An asparagine in a loop of the target, a DUF1573 domain-containing protein, offers a polar side chain at a site otherwise rich in prolines and hydrophobic residues. The binder is a helical minibinder of 64 residues.

Target sequence: MKKLVVLAAGLLVFTACNNAADRIEAPTEPASETMMEALPAISFDTDFHDFGEIQEGEVVNYTFNFTNEGEGPLIISNAQGSCGCTVPQWPRQPIAPGATGEIKVSFNSSGRAGKQDKRVTLTTNAVPQTKVLNITSTVISNK

Starting binder: SIIDVFDMTIRTGYDYYKSGDDDDYYNAVFKWLRENREALRYFYYYYRDRGEEDLVAFVEELLQ

Binder helix 1 meets that asparagine, N125, along with target M35 and L39. Helix 2 covers target P73 and P94, and helix 3 follows target I24 to P30. Every complex here is modeled, so structures and binding outcomes alike are predictions, not measurements. Each design is compared with the parent sequence, the best found up to that point, and its mutations are carried forward only if it improves on it.

## Design 1: T9A, Y42G

Binder T9 hydrogen-bonds to target N125, and binder Y42 rests on target P27 and P30. With both shortened, predicted binding is greatly reduced. The new residues only graze the target and the binder shifts, suggesting that the hydrogen bond, the ring or both help hold it in place.

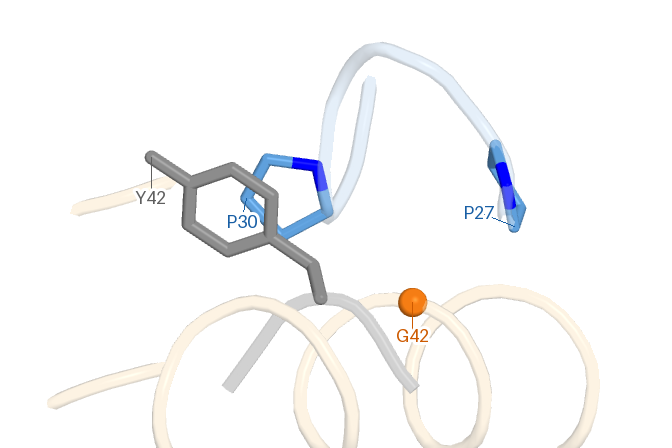
Y42G beside target P27 and P30, with the old side chain in gray, the new residue in orange and target residues in blue. Only one of the repeated predictions is pictured each time, with dashes for its possible hydrogen bonds; the text goes by what most predictions agree on, which may be fewer bonds.

## Design 2: M8P, A39S

Binder M8 lies against target S77, T124 and N125, and binder A39 against target M35. The pair is computed to be unfavorable. In a shifted pose, P8 keeps only target N125 and S39 makes glancing contact. Proline lacks a backbone NH and may distort helix 1.

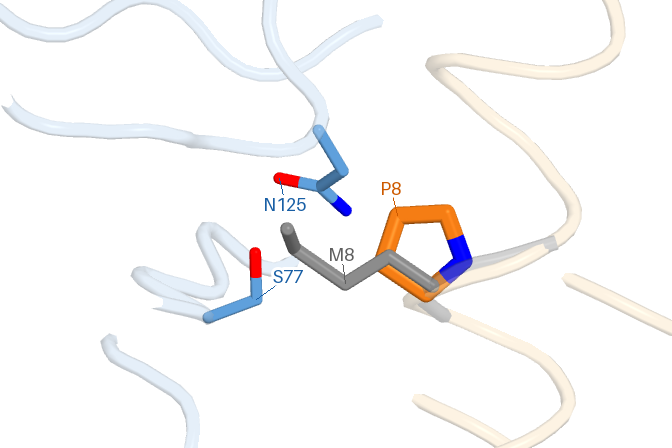
M8P near target S77 and N125, with the old binder laid onto the new pose.

## Design 3: V5I, Y26N, E38N

Binder V5 contacts target L39, N125, V127 and Q129, while Y26 covers target P94 and E38 brushes target P30. Predicted binding falls sharply. I5 loses target L39, N26 has no stable contact, and N38 stays peripheral. Thinner hydrophobic packing may contribute, but no mutation can be singled out.

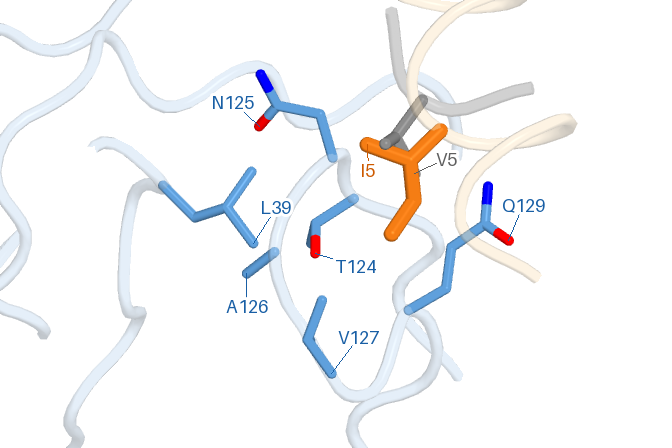
V5I among target L39, N125, V127 and Q129.

## Design 4: E38R, L63E

Binder E38 only grazes target P30, whereas binder L63 sits against target I24. These mutations reduce predicted binding. R38 remains at the edge and E63 loses hold of the target, so exchanging a hydrophobic contact for a charge is a plausible cause.

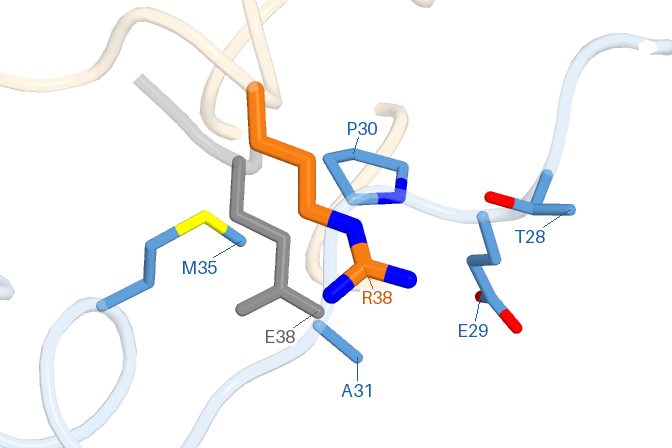
E38R near target P30, A31 and M35.

## Design 5: Y42F, Y44I, E60M

Binder Y42 meets target P27 and P30, Y44 meets target I24, and E60 has no lasting contact. The combination is computed to be unfavorable. F42 spans target P27 through P30, but neither I44 nor M60 engages the target. The cost could lie in the missing hydroxyl at 42 or in isoleucine's fit within helix 3.

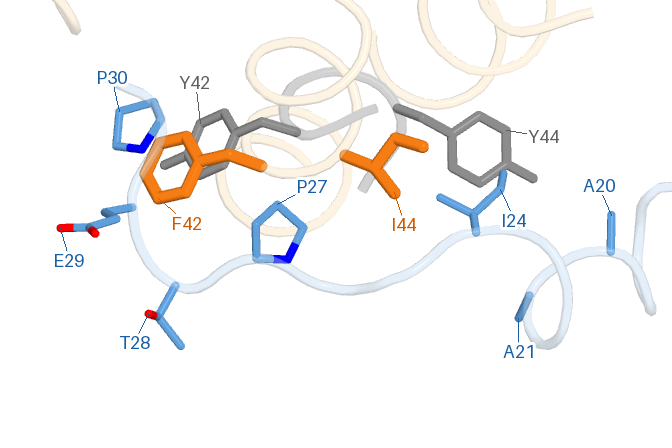
Y42F and Y44I along target I24, P27 and P30.

## Design 6: M8Q, T9L, E60W

Binder M8 touches target S77, T124 and N125, T9 hydrogen-bonds to that same asparagine, and E60 is off the interface. Predicted binding is strongly reduced, and the binder can no longer be placed reliably. Leucine cannot make threonine's side-chain hydrogen bond, which may be part of the reason.

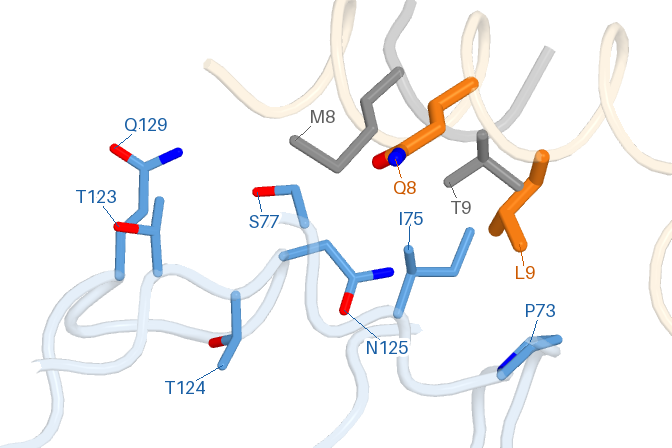
M8Q and T9L near target I75, S77, T124 and N125.

## Design 7: M8T, R41L, L63V

Binder M8 covers target S77, T124 and N125, while binder R41 and L63 both reach target I24. The result is reduced predicted binding. The binder moves, with T8 touching target N125 and hydrogen-bonding to target Q129. Neither L41 nor V63 holds I24, and the new bond apparently cannot offset the lost packing.

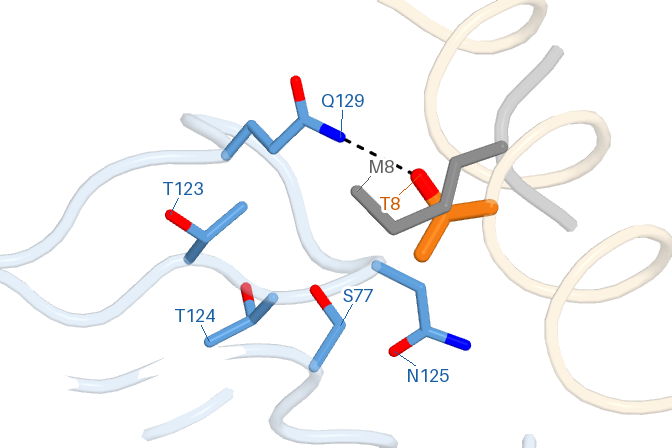
M8T beside target S77, T124, N125 and Q129.

## Design 8: I2T, V29K

Binder I2 nestles among target M35, M36 and L39, and binder V29 sits on target P73 and P94. This pair is computed to be highly unfavorable, leaving no dependable model of the complex. Both mutations bring polar groups to nonpolar surfaces, where shedding water is probably costly.

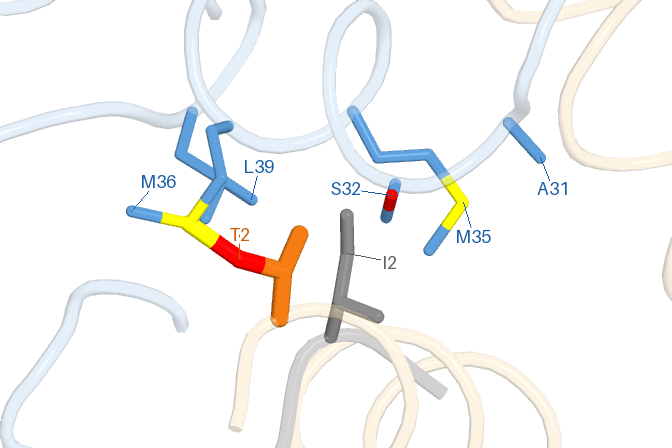
I2T beside target M35, M36 and L39.

## Design 9: M8A, R41M, Y42E

In the parent sequence, M8 contacts target S77, T124 and N125, R41 contacts target I24, and Y42 contacts target P27 and P30. Predicted binding drops steeply. The binder's position becomes uncertain, perhaps because helices 1 and 3 give up packing surface together.

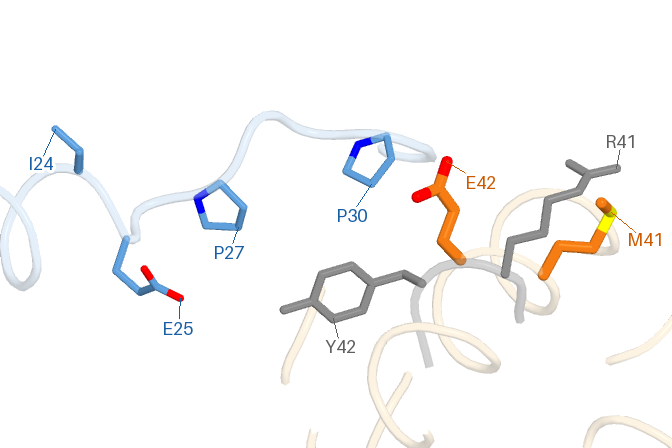
Y42E and R41M near target I24, P27 and P30.

## Design 10: D4S, V29S

Binder D4 lightly touches target Q129, and binder V29 rests against target P73 and P94. With serine at both positions, predicted binding is greatly reduced and no reliable pose emerges. As in design 8, a polar residue facing the prolines is suspect, though neither design isolates it.

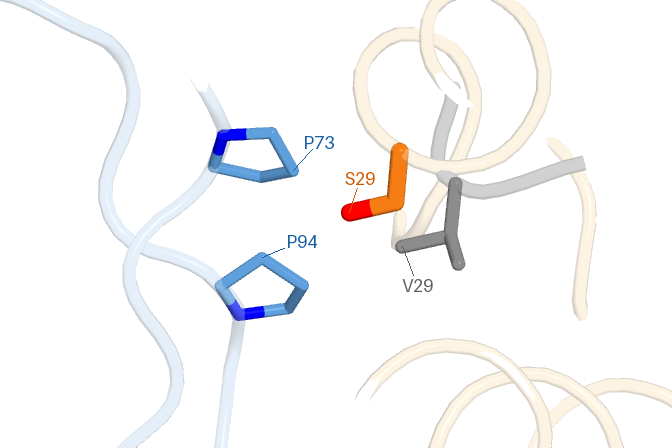
V29S facing target P73 and P94.

## Design 11: V5L, Y25F, Y26Q

Binder V5 meets target L39, N125, V127 and Q129. Binder Y25 lies on target Q93 and P94, and Y26 shares that proline. Predicted binding is essentially unchanged. L5 and F25 keep the same partners, while Q26 disengages. New packing of binder I3 on target M35 and binder Y16 on P94 may compensate.

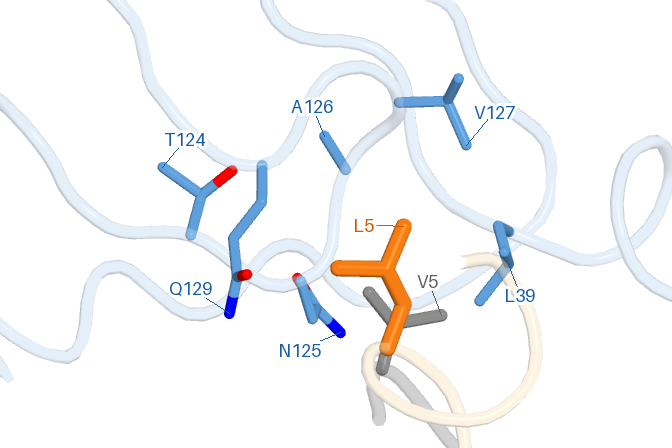
V5L among target L39, N125, V127 and Q129.

## Design 12: M8L, Y26W

Binder M8 rests on target S77, T124 and N125, and binder Y26 on target P94. Predicted binding is improved, and this becomes the parent sequence. Both positions keep their partners, with L8 adding target Q129 and W26 adding target I75. The backbone of binder D4 also hydrogen-bonds to Q129. Broader hydrophobic coverage from either mutation could explain the gain.

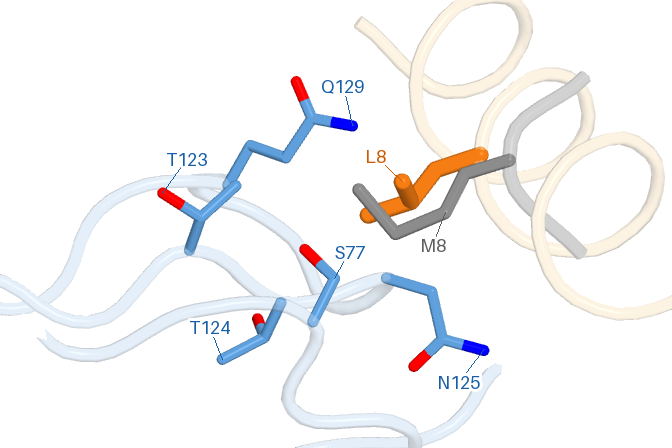
M8L beside target S77, T124, N125 and Q129.

## Design 13: Y25R, F43Y

Binder Y25 contacts target Q93 and P94, while F43 has no regular partner on the target. The mutations are computed to be neutral. R25 keeps tyrosine's contacts, Y43 stays unengaged, and binder W26 gains a hydrogen bond to Q93. Arginine's aliphatic stem seems able to stand in for the ring.

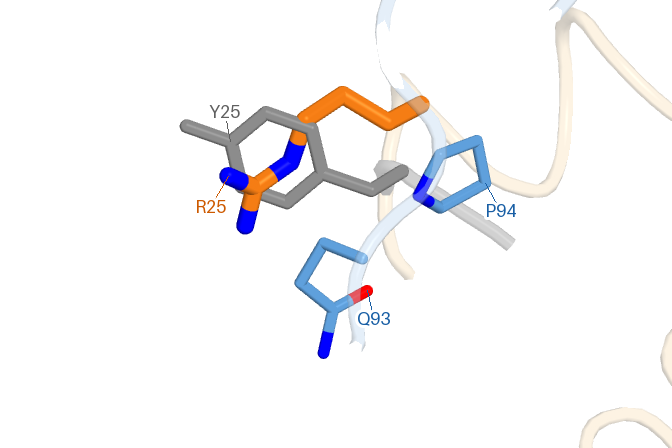
Y25R against target Q93 and P94.

## Design 14: R37E, Y44R

Binder R37 is off the interface, and binder Y44 touches target I24. Predicted binding stays about level. Neither new residue contacts the target consistently, so the ring at 44 appears dispensable, although added packing by binder V5 and T9 could mask a cost.

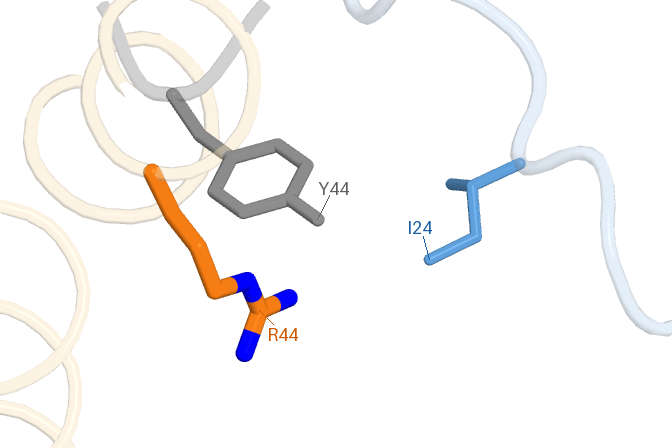
Y44R near target I24.

## Design 15: F6Y, T12M, Y25D

Binder F6 lies against target M35 and L39, T12 against target I75, and Y25 against target Q93 and P94. The set is computed to be favorable and is carried forward. Y6 gives up L39 but hydrogen-bonds to the backbone of M35, M12 extends to target S77, and D25 retains only P94. The added hydroxyl and methionine's longer reach are both plausible contributors.

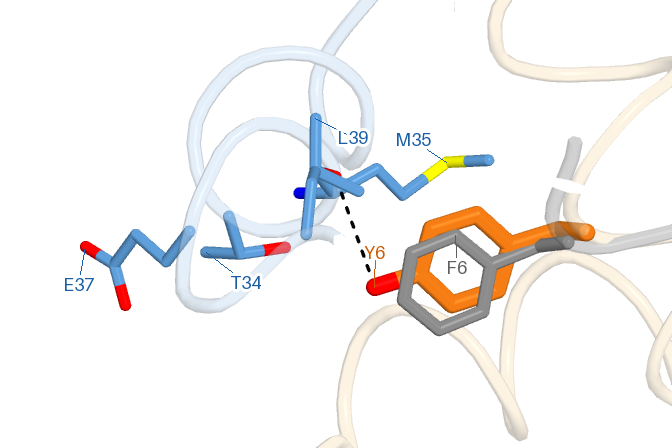
F6Y beside target M35 and L39.

## Design 16: V5A, N36Q

Binder V5 now touches target N125, V127 and Q129, while N36, in a binder loop, skims target T34 and E37. Predicted binding improves, and both mutations join the parent sequence. A5 contacts target L39 and N125, and Q36 brushes target A38. Binder Y6 and W32 also pick up L39, so the smaller side chain may let the surfaces settle closer.

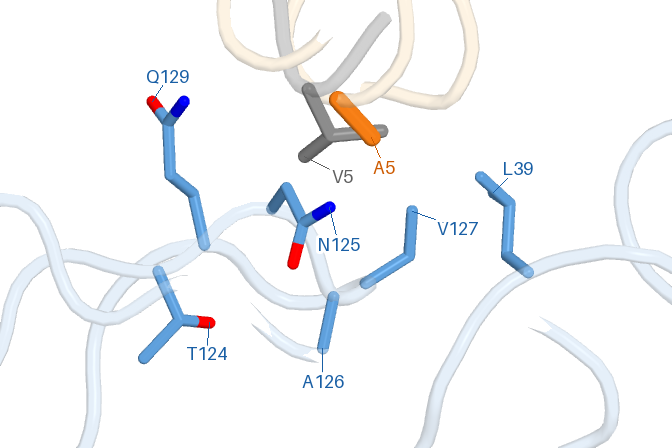
V5A among target L39, N125, V127 and Q129.

## Design 17: A5K, L8F, Y46G

Binder A5 sits by target L39 and N125, L8 covers target S77, T124 and N125, and Y46 makes no stable contact. A large reduction in predicted binding follows. K5 reaches further along the target loop, F8 trades T124 for target I75, and binder M12 loses S77. Bulkier residues may crowd helix 1, and glycine may weaken helix 3.

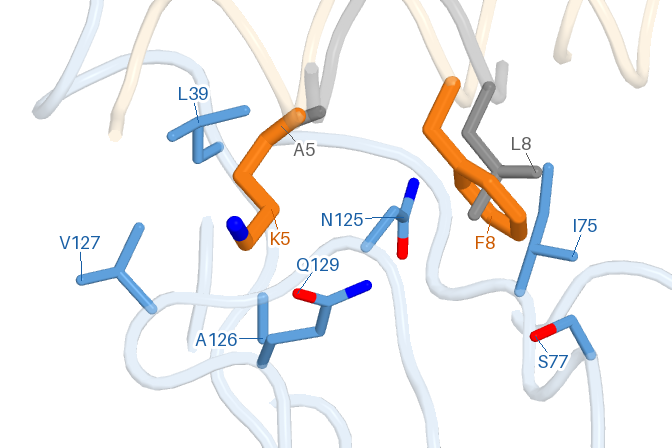
A5K and L8F near target L39, I75, S77 and N125.

## Design 18: A5I, N27D, W32F

Binder A5 touches target L39 and N125, and N27 is off the interface. Binder W32 hydrogen-bonds to the backbone of target A38 and lies against A38, L39, G72 and P73. These mutations are computed to be unfavorable. I5 adds target V127 and Q129, and D27 stays unengaged. F32, smaller and without an indole NH, loses L39 and the hydrogen bond, a likely source of the decline.

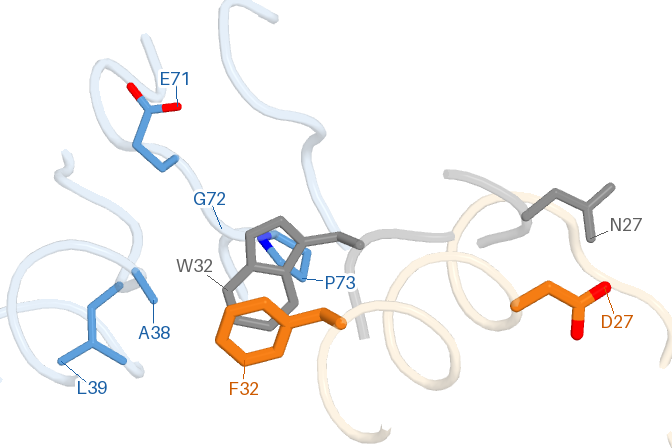
W32F and N27D with target A38, L39, G72 and P73.

## Design 19: A5N, L8Q, W26V

Binder A5 meets target L39 and N125, L8 meets target S77, T124 and N125, and W26 bridges target I75 and P94. Predicted binding is reduced. N5 hydrogen-bonds to the target backbone at N125 and A126, and Q8 to target S77, Q129 and the T124 backbone, while V26 loses I75. The new bonds may not repay the cost of burying polar groups and losing nonpolar surface.

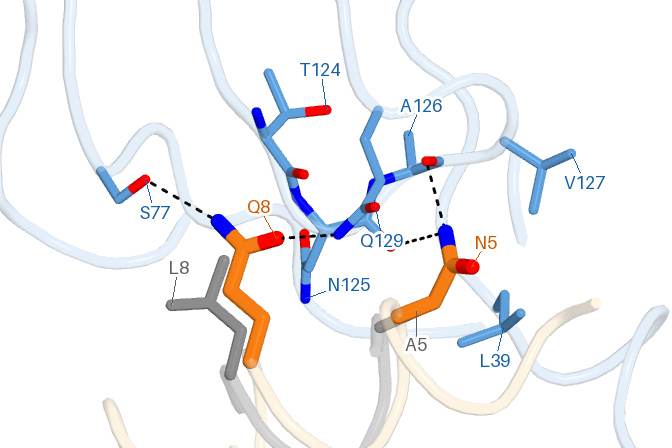
A5N and L8Q near target S77, T124, N125, A126 and Q129.

## The resulting binder

Design 16 is the best overall, with predicted binding far above that of the start. It carries V5A, F6Y, M8L, T12M, Y25D, Y26W and N36Q.

Final binder: SIIDAYDLTIRMGYDYYKSGDDDDDWNAVFKWLREQREALRYFYYYYRDRGEEDLVAFVEELLQ

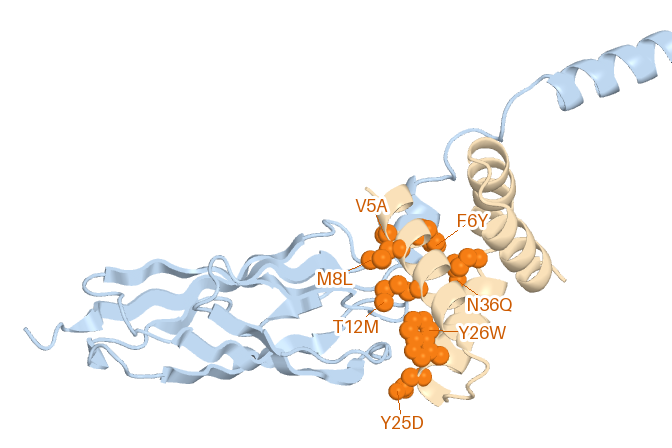
The whole final complex, with the target pale blue, the binder pale orange and side chains that differ from the start as orange spheres.

## What the predictions favor

No mutation is tested alone, so these preferences are inferred from combinations. On binder helix 1, the predictions favor nonpolar packing around the hydrogen bond from T9 to target N125. Leucine suits position 8, and alanine suits position 5, where leucine is also tolerated. Binder I2 and Y6 cover target M35 and L39, with the tyrosine bonding to the backbone, and binder M12 spans target I75 and S77.

On helix 2, they favor a hydrophobic V29 against target P73 and P94, flanked by tryptophans: W26 to reach target I75, and W32 to bond to the backbone of target A38. On helix 3, Y42 and Y45 lay aromatic rings along the proline-rich target loop around P27, and every design that replaces Y42 fares worse. Binder position 25 accepts aromatic or charged residues, and 37, 43 and 44 show some latitude.

The predictions argue against polar residues at binder positions 2 and 29, proline or glycine within helices, and small or polar side chains at 8. They also disfavor giving up the hydrogen bonds of T9 and W32, or trading hydrophobic packing for extra hydrogen bonds around target N125.